Reading a minibinder's contacts on a PAS domain, one step at a time

The starting design is a 66-residue minibinder that sits against a PAS domain-containing protein from Rhodospirillales. PAS domains are widespread sensory and signalling modules. Every structure and every change in binding described here is computed, not measured.

Target sequence: MSGFDADAFAAQIRHPVLRRMFAYWRDKAGARNMPTRADLDPIDFPYALGYVMLVEVERAPLRFRFRLYGSALVKYFADGDYTGKYADQLLPPDYAPFVVAAYTTAVEGGVPRHAQREMVIDRQILNYDVLTLPLAHVRNPDEIAMLLVVMIPAPSMPVL

Starting binder sequence: LDFFKNGKLDYEKLEKFLYRWFENPEFPKKVLKYLKRKAKEAGVEYVNVEQFVKWYNEFKELWKKQ

Here is the predicted structure of the unmutated complex.
């Protein structure tokens, strides 16, 4: 837990966009466990902008609200903009509990997560890579206030 | 970048993204004003990617000094 191995984690990220995003997040954290949202600027990661979600962590009860839902994700996954909506409201209904569980795990673990997923949505098989990066509360560095989630269809890029 | 169409900055897309990213709306308001002013001073109708990056980063430095 407190022994998070950032180098080992980075080495397991296969998608180059996600590897760059993790390196950026790590750089902005500096000596801290994680950066705040304020430490990050969208102009620094233009290669990922359409694939980013900014998720607010609400507590008592624990809920996850999409503050920003990337334009590429709108087109690819949901054909709808979930900005302002909650993860437990995602469609199809079977998908929502999966996402809520993933975000809950990230918040409770307090460390970056990376996963390669295969999902059936609307009779389509979707393969995607997802990187979940915690962002600290501005006044309480041990509290996760937000999640920066980068989600890319796999394979998203040909080998060029 | 996500806020460009045919190499031209789309202020509506940029504004929408920035207001969703930043909690305090003052930075988005002022950087948008700065970009429009710099474009007018430069005599250009549309801001390209290189100008956007230059002027956005210039404004960030000014904002930090407040």
């Amino acid at each position: 837990m407190s022994g998070f191995d950032a180098d080992a984690f980075a080495a397991q990220i296969r998608h180059p966009v996600l590897r760059r995003m993790f390196a950026y997040w790590r750089d902005k954290a500096g000596a801290r466990n994680m950066p705040t949202r304020a430490d990050l600027d969208p102009i620094d990661f233009p290669y990922a902008l359409g694939y980013v979600m900014l998720v607010e962590v609400e507590r008592a009860p624990l809920r996850f609200r999409f503050r920003l839902y990337g334009s590429a994700l709108v087109k690819y996954f949901a054909d709808g903009d979930y900005t302002g909506k909650y993860a437990d409201q995602l469609l199809p209904p079977d998908y929502a509990p999966f996402v809520v569980a993933a975000y809950t795990t990230a918040v409770e673990g307090g460390v970056p997560r990376h996963a390669q997923r295969e999902m059936v949505i609307d009779r389509q098989i979707l393969n995607y890579d997802v990187l979940t990066l915690p962002l600290a509360h501005v006044r309480n560095p041990d509290e996760i206030a937000m999640l920066l989630v980068v989600m890319i269809p796999a394979p998203s890029m040909p080998v060029l | 970048l996500d806020f460009f169409k045919n190499g031209k900055l789309d202020y509506e897309k940029l504004e929408k993204f920035l207001y969703r990213w930043f909690e305090n709306p003052e930075f988005p308001k002022k950087v948008l004003k700065y970009l429009k002013r710099k474009a007018k001073e430069a005599g250009v109708e549309y801001v390209n990617v290189e100008q956007f990056v230059k002027w956005y980063n210039e404004f960030k430095e000014l904002w930090k000094k407040q």

Three parts of the binder meet the target. In the loop at its start, L1 rests on target P46, F3 on target L49, and D2 touches L49 while hydrogen bonding to target S71. Helix 1 and the loop after it supply the central patch. There W21 lies among target R37, L40, P42, F45, L54, L68 and L148, F17 touches P42, L49 and L68, R20 forms a salt bridge with target D81, and E23 forms one with target R67. On helix 3, F52 and V53 cover target I43, Y56 reaches D41 and I43, and K60 pairs with D41. Each step below is compared with the baseline, meaning the best design so far.

Problem. The baseline is the starting design. How do the substitutions D2T and F22W, in the binder's loops, and Y56R, on helix 3, together change predicted affinity for the target?

Solution. They probably lower it, by a large margin. In the baseline, D2 hydrogen bonds to target S71, the backbone of F22 hydrogen bonds to target R67, and Y56 contacts target D41 and I43. The model gives no dependable placement for the triple variant, so its new contacts can't be read. Nor can the loss be assigned to any one substitution. The baseline stays the starting design.

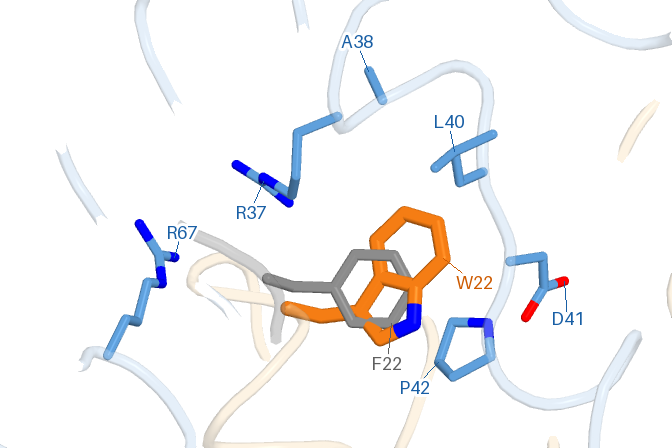
Close-up of F22W near target R37, P42 and R67, with the old side chain in gray, the new one in orange and the target's residues in blue. The close-ups each come from a single predicted structure, whose polar contacts are dashed; a bond that most other predictions lack is treated as absent in the text.

Problem. True or false: the Y56V variant, changed on helix 3, is predicted to bind the target less tightly than the baseline does.

Solution. True; it is predicted to bind less tightly. Y56 hydrogen bonds to target D41 and also touches I43, whereas V56 keeps only I43. The likely reason is that valine has no polar group to offer the aspartate. Elsewhere K60 gains a salt bridge with target D44, but W21 loses its hydrogen bond to the backbone of L40, and F22 loses its backbone bond to R67. The baseline is unchanged.

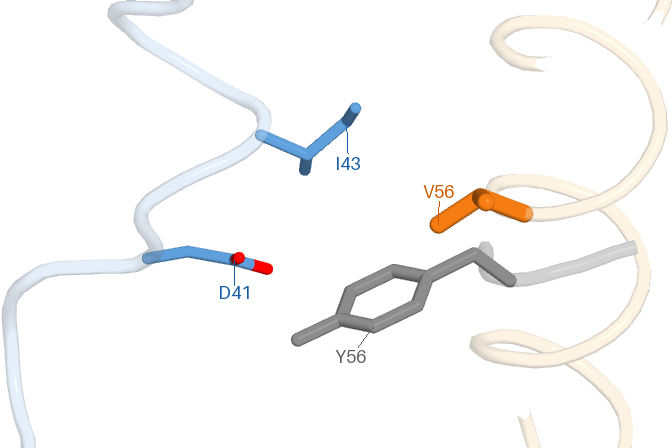
Close-up of Y56V beside target D41 and I43.

Problem. What is expected to happen to affinity for the target when E23D is introduced into the loop after helix 1?

Solution. Affinity is expected to rise. E23 forms a salt bridge with target R67 alone, while D23 forms salt bridges with both R37 and R67. Aspartate keeps the negative charge on a shorter side chain, and serving two arginines instead of one plausibly accounts for the gain. It comes despite the loss of F22's backbone hydrogen bond to R67. The design with D23 becomes the baseline.

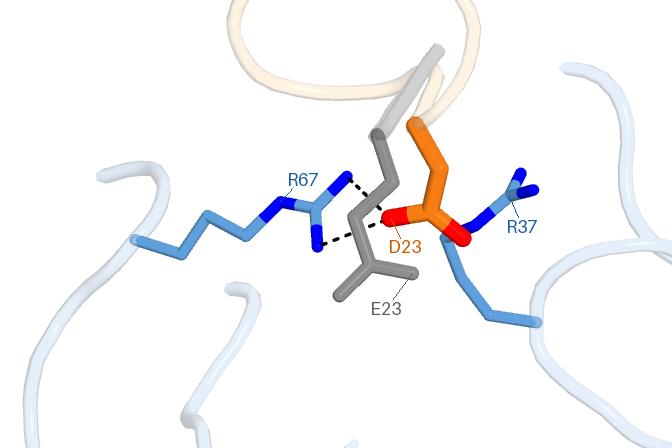
Close-up of E23D beside target R37 and R67.

Problem. How does R20W, on helix 1, change predicted affinity for the target?

Solution. It probably lowers it greatly. R20 forms a salt bridge with target D81, hydrogen bonds to T83, makes a backbone hydrogen bond to R67 and touches L68. W20 still lies against R67, L68 and T83, but the salt bridge and hydrogen bonds are gone. Tryptophan carries no charge to pair with D81, which probably explains much of the drop. The salt bridge from D23 to R37 also disappears, while small gains by L1, W21 and F22 don't make up the difference. The baseline keeps R20.

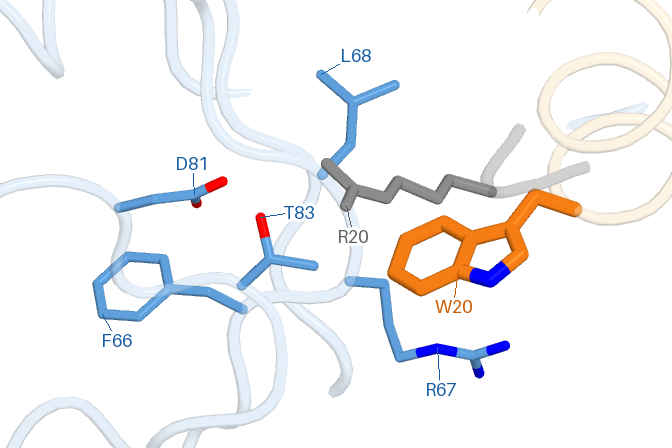
Close-up of R20W near target R67, L68, D81 and T83.

Problem. True or false: the F3W variant, changed in the binder's first loop, is predicted to bind the target less tightly than the baseline does.

Solution. False; it is predicted to bind more tightly. F3 touches target L49, and W3 touches both L49 and P42. A larger aromatic side chain can cover more nonpolar surface, which is the probable source of the gain. The design with W3 and D23 is now the baseline.

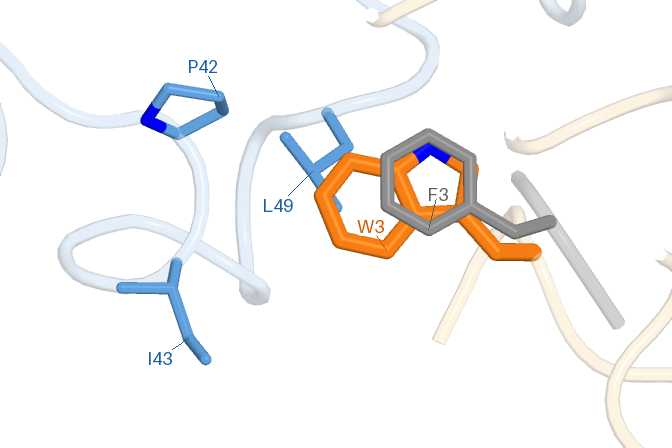
Close-up of F3W near target P42, I43 and L49.

Problem. What is expected to happen to affinity when three substitutions enter together: F22H in the loop after helix 1, and F52P and N57H on helix 3?

Solution. Affinity is expected to fall sharply. F22 rests on target P42, but H22 makes only slight contact with R37, P42 and R67. F52 covers I43, and P52 has no lasting contact with the target. H57 does better than N57 locally, touching I43 and hydrogen bonding to D44. Proline is generally a poor fit inside a helix, so F52P may be harmful, but this combination can't separate its effect from that of F22H. The baseline stays.

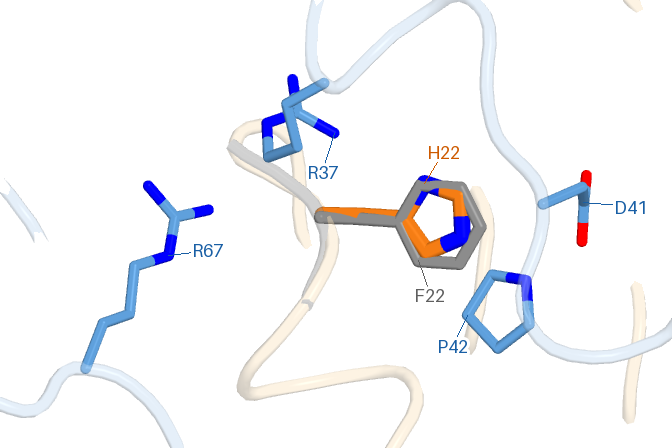
Close-up of F22H near target R37, D41, P42 and R67.

Problem. How does D23L, in the loop after helix 1, change predicted affinity for the target?

Solution. It probably lowers it. D23 forms salt bridges with target R37 and R67, while L23 merely lies against R67. Leucine has no charge with which to hold the two arginines, a likely reason for the loss. W21 also gives up its backbone hydrogen bond to R67. The baseline keeps D23.

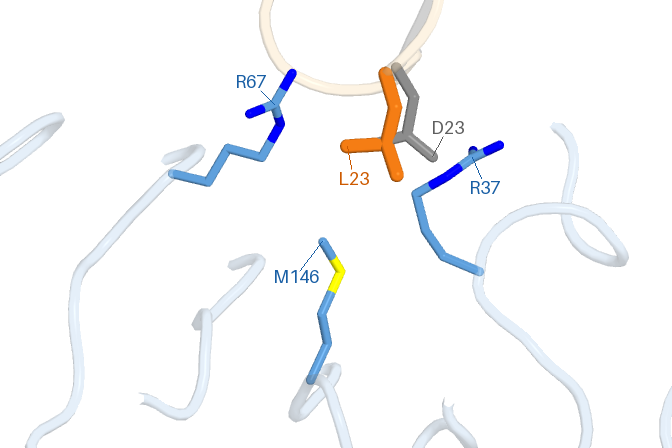
Close-up of D23L near target R37, R67 and M146.

Problem. True or false: the variant carrying W21E on helix 1, with Y56F and K60E on helix 3, is predicted to bind the target less tightly than the baseline does.

Solution. True; it is predicted to bind far less tightly. W21 fills the central, mostly nonpolar patch, Y56 hydrogen bonds to target D41, and K60 forms a salt bridge with the same aspartate. The variant has no trustworthy modelled placement, so its contacts are unknown. K60E would set a negative charge where a positive one had met D41, and W21E would put a charge among nonpolar residues. Either could hurt, but the step doesn't show which does. The baseline is unchanged.

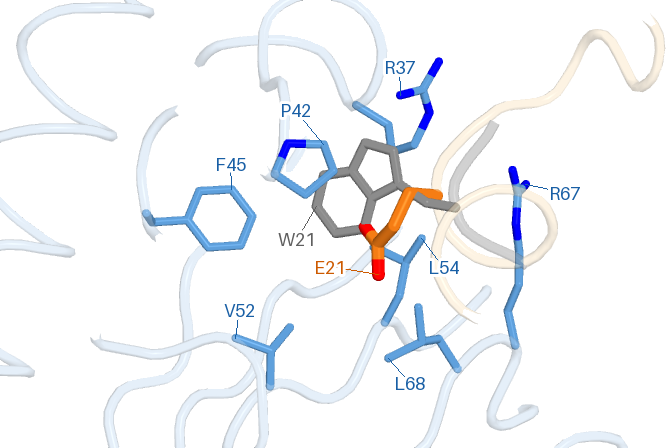
Close-up of W21E, with the variant laid onto the earlier design's pose, near target R37, P42, F45, L54 and L68.

Problem. What is expected to happen to affinity for the target when F52L is introduced on helix 3?

Solution. Affinity is expected to rise. F52 and L52 both cover target I43, so the direct contact looks the same. The one listed difference is that D2, in the first loop, now also touches L49. That hardly explains the gain, though the smaller leucine may simply suit this spot better. The baseline now carries W3, D23 and L52.

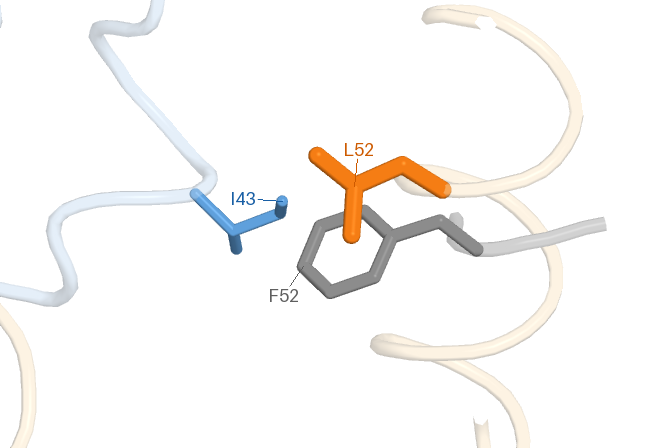
Close-up of F52L beside target I43.

Problem. How does N6D, in the binder's first loop, change predicted affinity for the target?

Solution. It probably leaves it about unchanged. Neither N6 nor D6 has a steady contact with the target, so the added negative charge has no evident partner there. The baseline keeps N6.

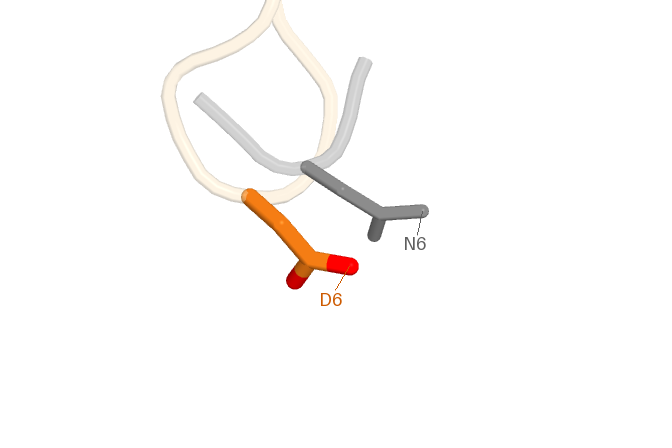
Close-up of N6D, where no target residue is close enough to be drawn.

Problem. True or false: the L52W variant, changed on helix 3, is predicted to bind the target less tightly than the baseline does.

Solution. True; it is predicted to bind less tightly. L52 and W52 both cover target I43, so the loss shows up elsewhere: D2 no longer touches L49, and W3 no longer touches P42. F17 gains contact with F45. Tryptophan's bulk may disturb the neighbouring fit. The baseline keeps L52.

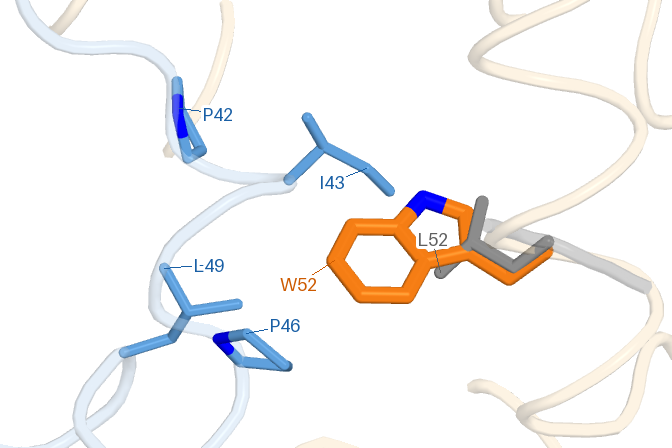
Close-up of L52W near target P42, I43, P46 and L49.

Problem. What is expected to happen to affinity when L1M and N6D, in the first loop, are combined with W21Y on helix 1?

Solution. Affinity is expected to rise. L1 has only a light touch on target P46 and Y47, while M1 rests on P46 and L49. Y21 keeps most of W21's contacts, including the side-chain hydrogen bond to the backbone of L40, but gives up L148 and the backbone bond to R37. D6 still has no steady contact. F22 regains its backbone hydrogen bond to R67. The better contacts at M1 may contribute, but this step can't divide the credit. All three substitutions enter the baseline.

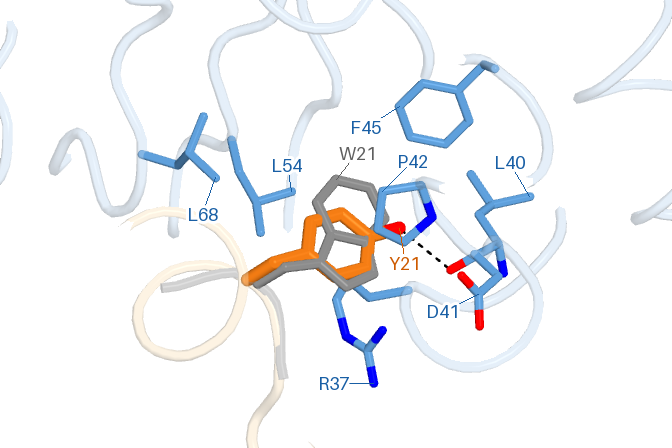
Close-up of W21Y near target R37, L40, P42, F45, L54 and L68.

Problem. How does D2S, in the first loop, change predicted affinity for the target?

Solution. It probably lowers it. D2 rests on target L49 and G50 and hydrogen bonds to S71, whereas S2 only grazes all three. Serine is smaller and uncharged, which probably leaves it a weaker partner here. The baseline keeps D2.

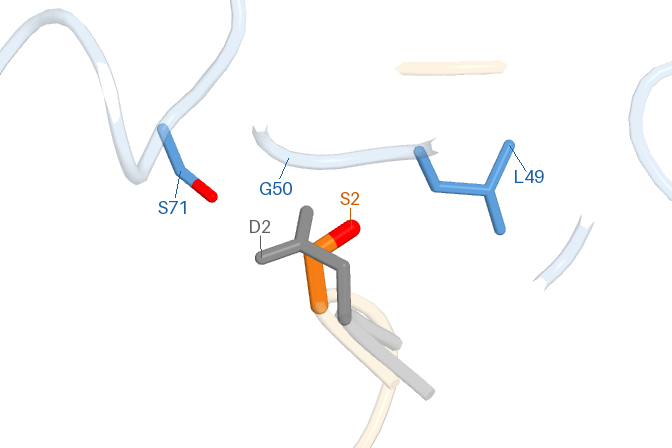
Close-up of D2S near target L49, G50 and S71.

Problem. True or false: the variant carrying L18F and Y21S on helix 1, with Y56I on helix 3, is predicted to bind the target less tightly than the baseline does.

Solution. True; it is predicted to bind far less tightly. L18 has a slight contact with target P42, Y21 fills the central patch, and Y56 hydrogen bonds to D41. No reliable placement is modelled for the variant. Serine is far too small to cover what tyrosine covers, so Y21S is a plausible contributor, but the three effects remain tangled. The baseline stays.

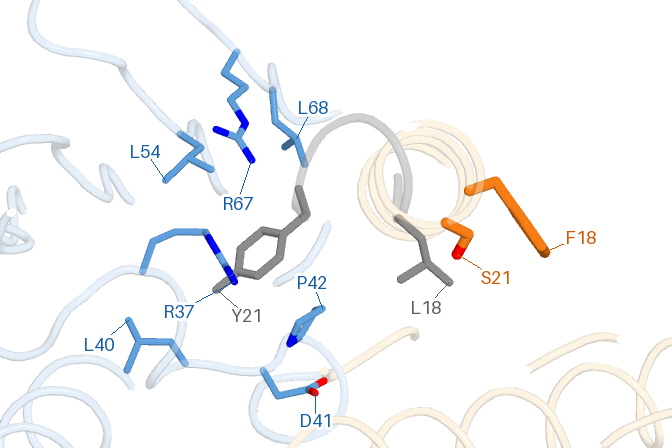
Close-up of Y21S and L18F, with the variant laid onto the earlier design's pose, near target R37, L40, P42, L54 and L68.

Problem. What is expected to happen to affinity for the target when Y21M is introduced on helix 1?

Solution. Affinity is expected to hold roughly steady. Y21 touches R37, L40, P42, F45, L54 and L68, while M21 keeps only P42 and L68 from that set. Its backbone hydrogen bonds to both R37 and R67. F22 loses its backbone bond to R67, and D23 loses its salt bridge with R37. These contacts would suggest a loss, so they don't explain the result. The baseline keeps Y21.

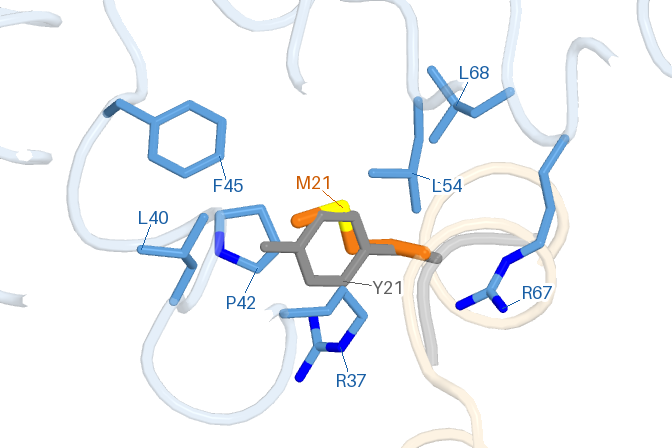
Close-up of Y21M near target R37, L40, P42, F45, L54 and L68.

Problem. How does M1L, at the very start of the binder, change predicted affinity for the target?

Solution. It probably lowers it. M1 rests on target P46 and L49, and L1 keeps only P46. Both side chains are nonpolar, so the lost contact with L49 is the likelier reason. The baseline keeps M1.

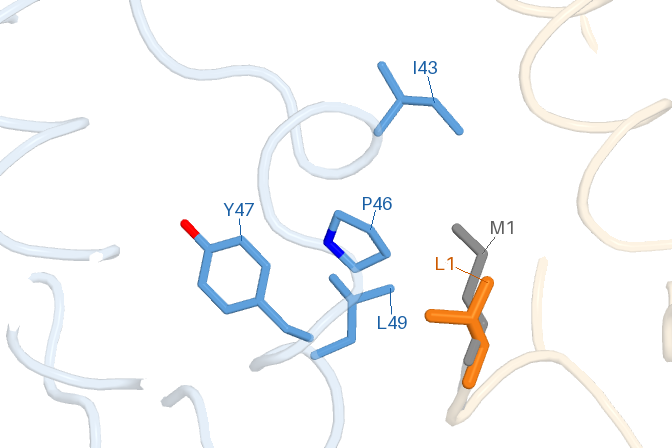
Close-up of M1L near target I43, P46, Y47 and L49.

Problem. True or false: the variant carrying F22T and D23M, in the loop after helix 1, with L52V on helix 3, is predicted to bind the target less tightly than the baseline does.

Solution. True; it is predicted to bind far less tightly. F22 rests on target P42 and makes a backbone hydrogen bond to R67, but T22 only brushes R37. M23 touches R67 without D23's salt bridges to R37 and R67, and V52 has just a faint contact with I43. The whole binder also shifts on the target. Losing the charge at position 23 probably matters, though its share can't be isolated. The baseline is unchanged.

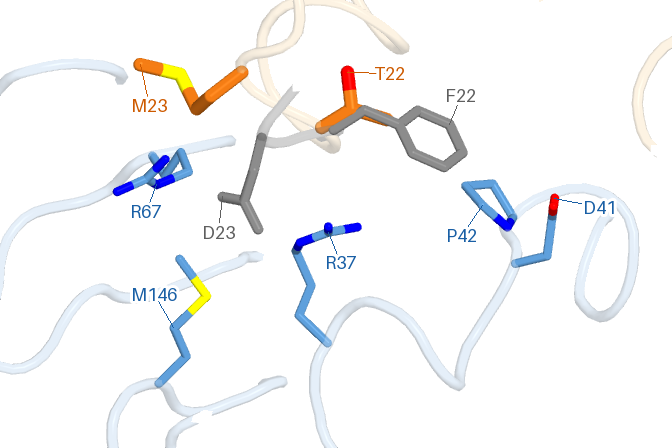
Close-up of D23M and F22T near target R37, D41, P42, R67 and M146.

Problem. What is expected to happen to affinity for the target when F22L is introduced in the loop after helix 1?

Solution. Affinity is expected to fall. F22 rests on target P42, and L22 loses that contact while keeping the backbone hydrogen bond to R67. Y56 also loses its contacts with D41, although Y21 gains a hydrogen bond to the backbone of R37. Leucine lacks phenylalanine's aromatic ring, which may be why P42 is left uncovered. The baseline keeps F22.

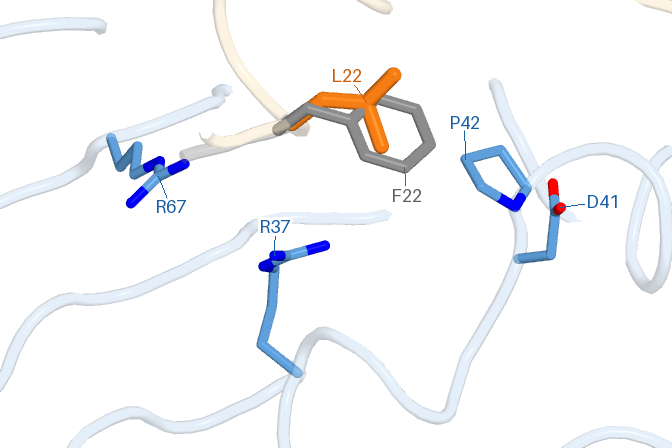
Close-up of F22L near target R37, D41, P42 and R67.

The best design overall is therefore the one that carries L1M, F3W, N6D, W21Y, E23D and F52L relative to the start. It is predicted to bind far more tightly than the starting design.

Final binder sequence: MDWFKDGKLDYEKLEKFLYRYFDNPEFPKKVLKYLKRKAKEAGVEYVNVEQLVKWYNEFKELWKKQ

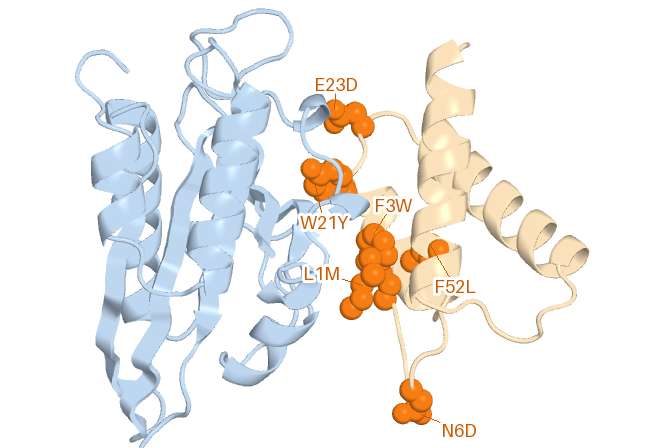
The whole final complex, with the target in pale blue, the binder in pale orange and the side chains that differ from the start as orange spheres.

What does this target want from a binder? The predictions favor charges that answer its own. Position 23 needs a negative side chain facing target R37 and R67. Aspartate is preferred to glutamate, leucine does worse, and methionine appears only in a poor combination. Position 20 needs arginine for D81 and T83, since tryptophan there costs a great deal. K60 pairs with D41, and its reversal to glutamate was tried only in a failing group, so that lesson is tentative.

The first loop favors methionine over leucine at position 1, aspartate over serine at position 2, and tryptophan over phenylalanine at position 3, covering P46, L49 and P42 and reaching S71. Position 6 has no steady contact with the target and tolerates either asparagine or aspartate.

In the central patch, position 21 suits a large side chain. Tyrosine and methionine are predicted to be about equal, while glutamate and serine appear only in failing combinations. Phenylalanine is the best choice seen at position 22: leucine alone is worse, and tryptophan, histidine and threonine all occur in poor groups. On helix 3, leucine at position 52 is favored over phenylalanine and tryptophan against I43, with proline and valine seen only in poor combinations. Tyrosine at position 56 is worth keeping for D41, as valine alone is worse.

The main things to avoid are removing a charge that meets an opposite one, and judging a substitution by its own contacts alone. Position 52 shows why: three different side chains there all cover I43, yet their predicted affinities differ.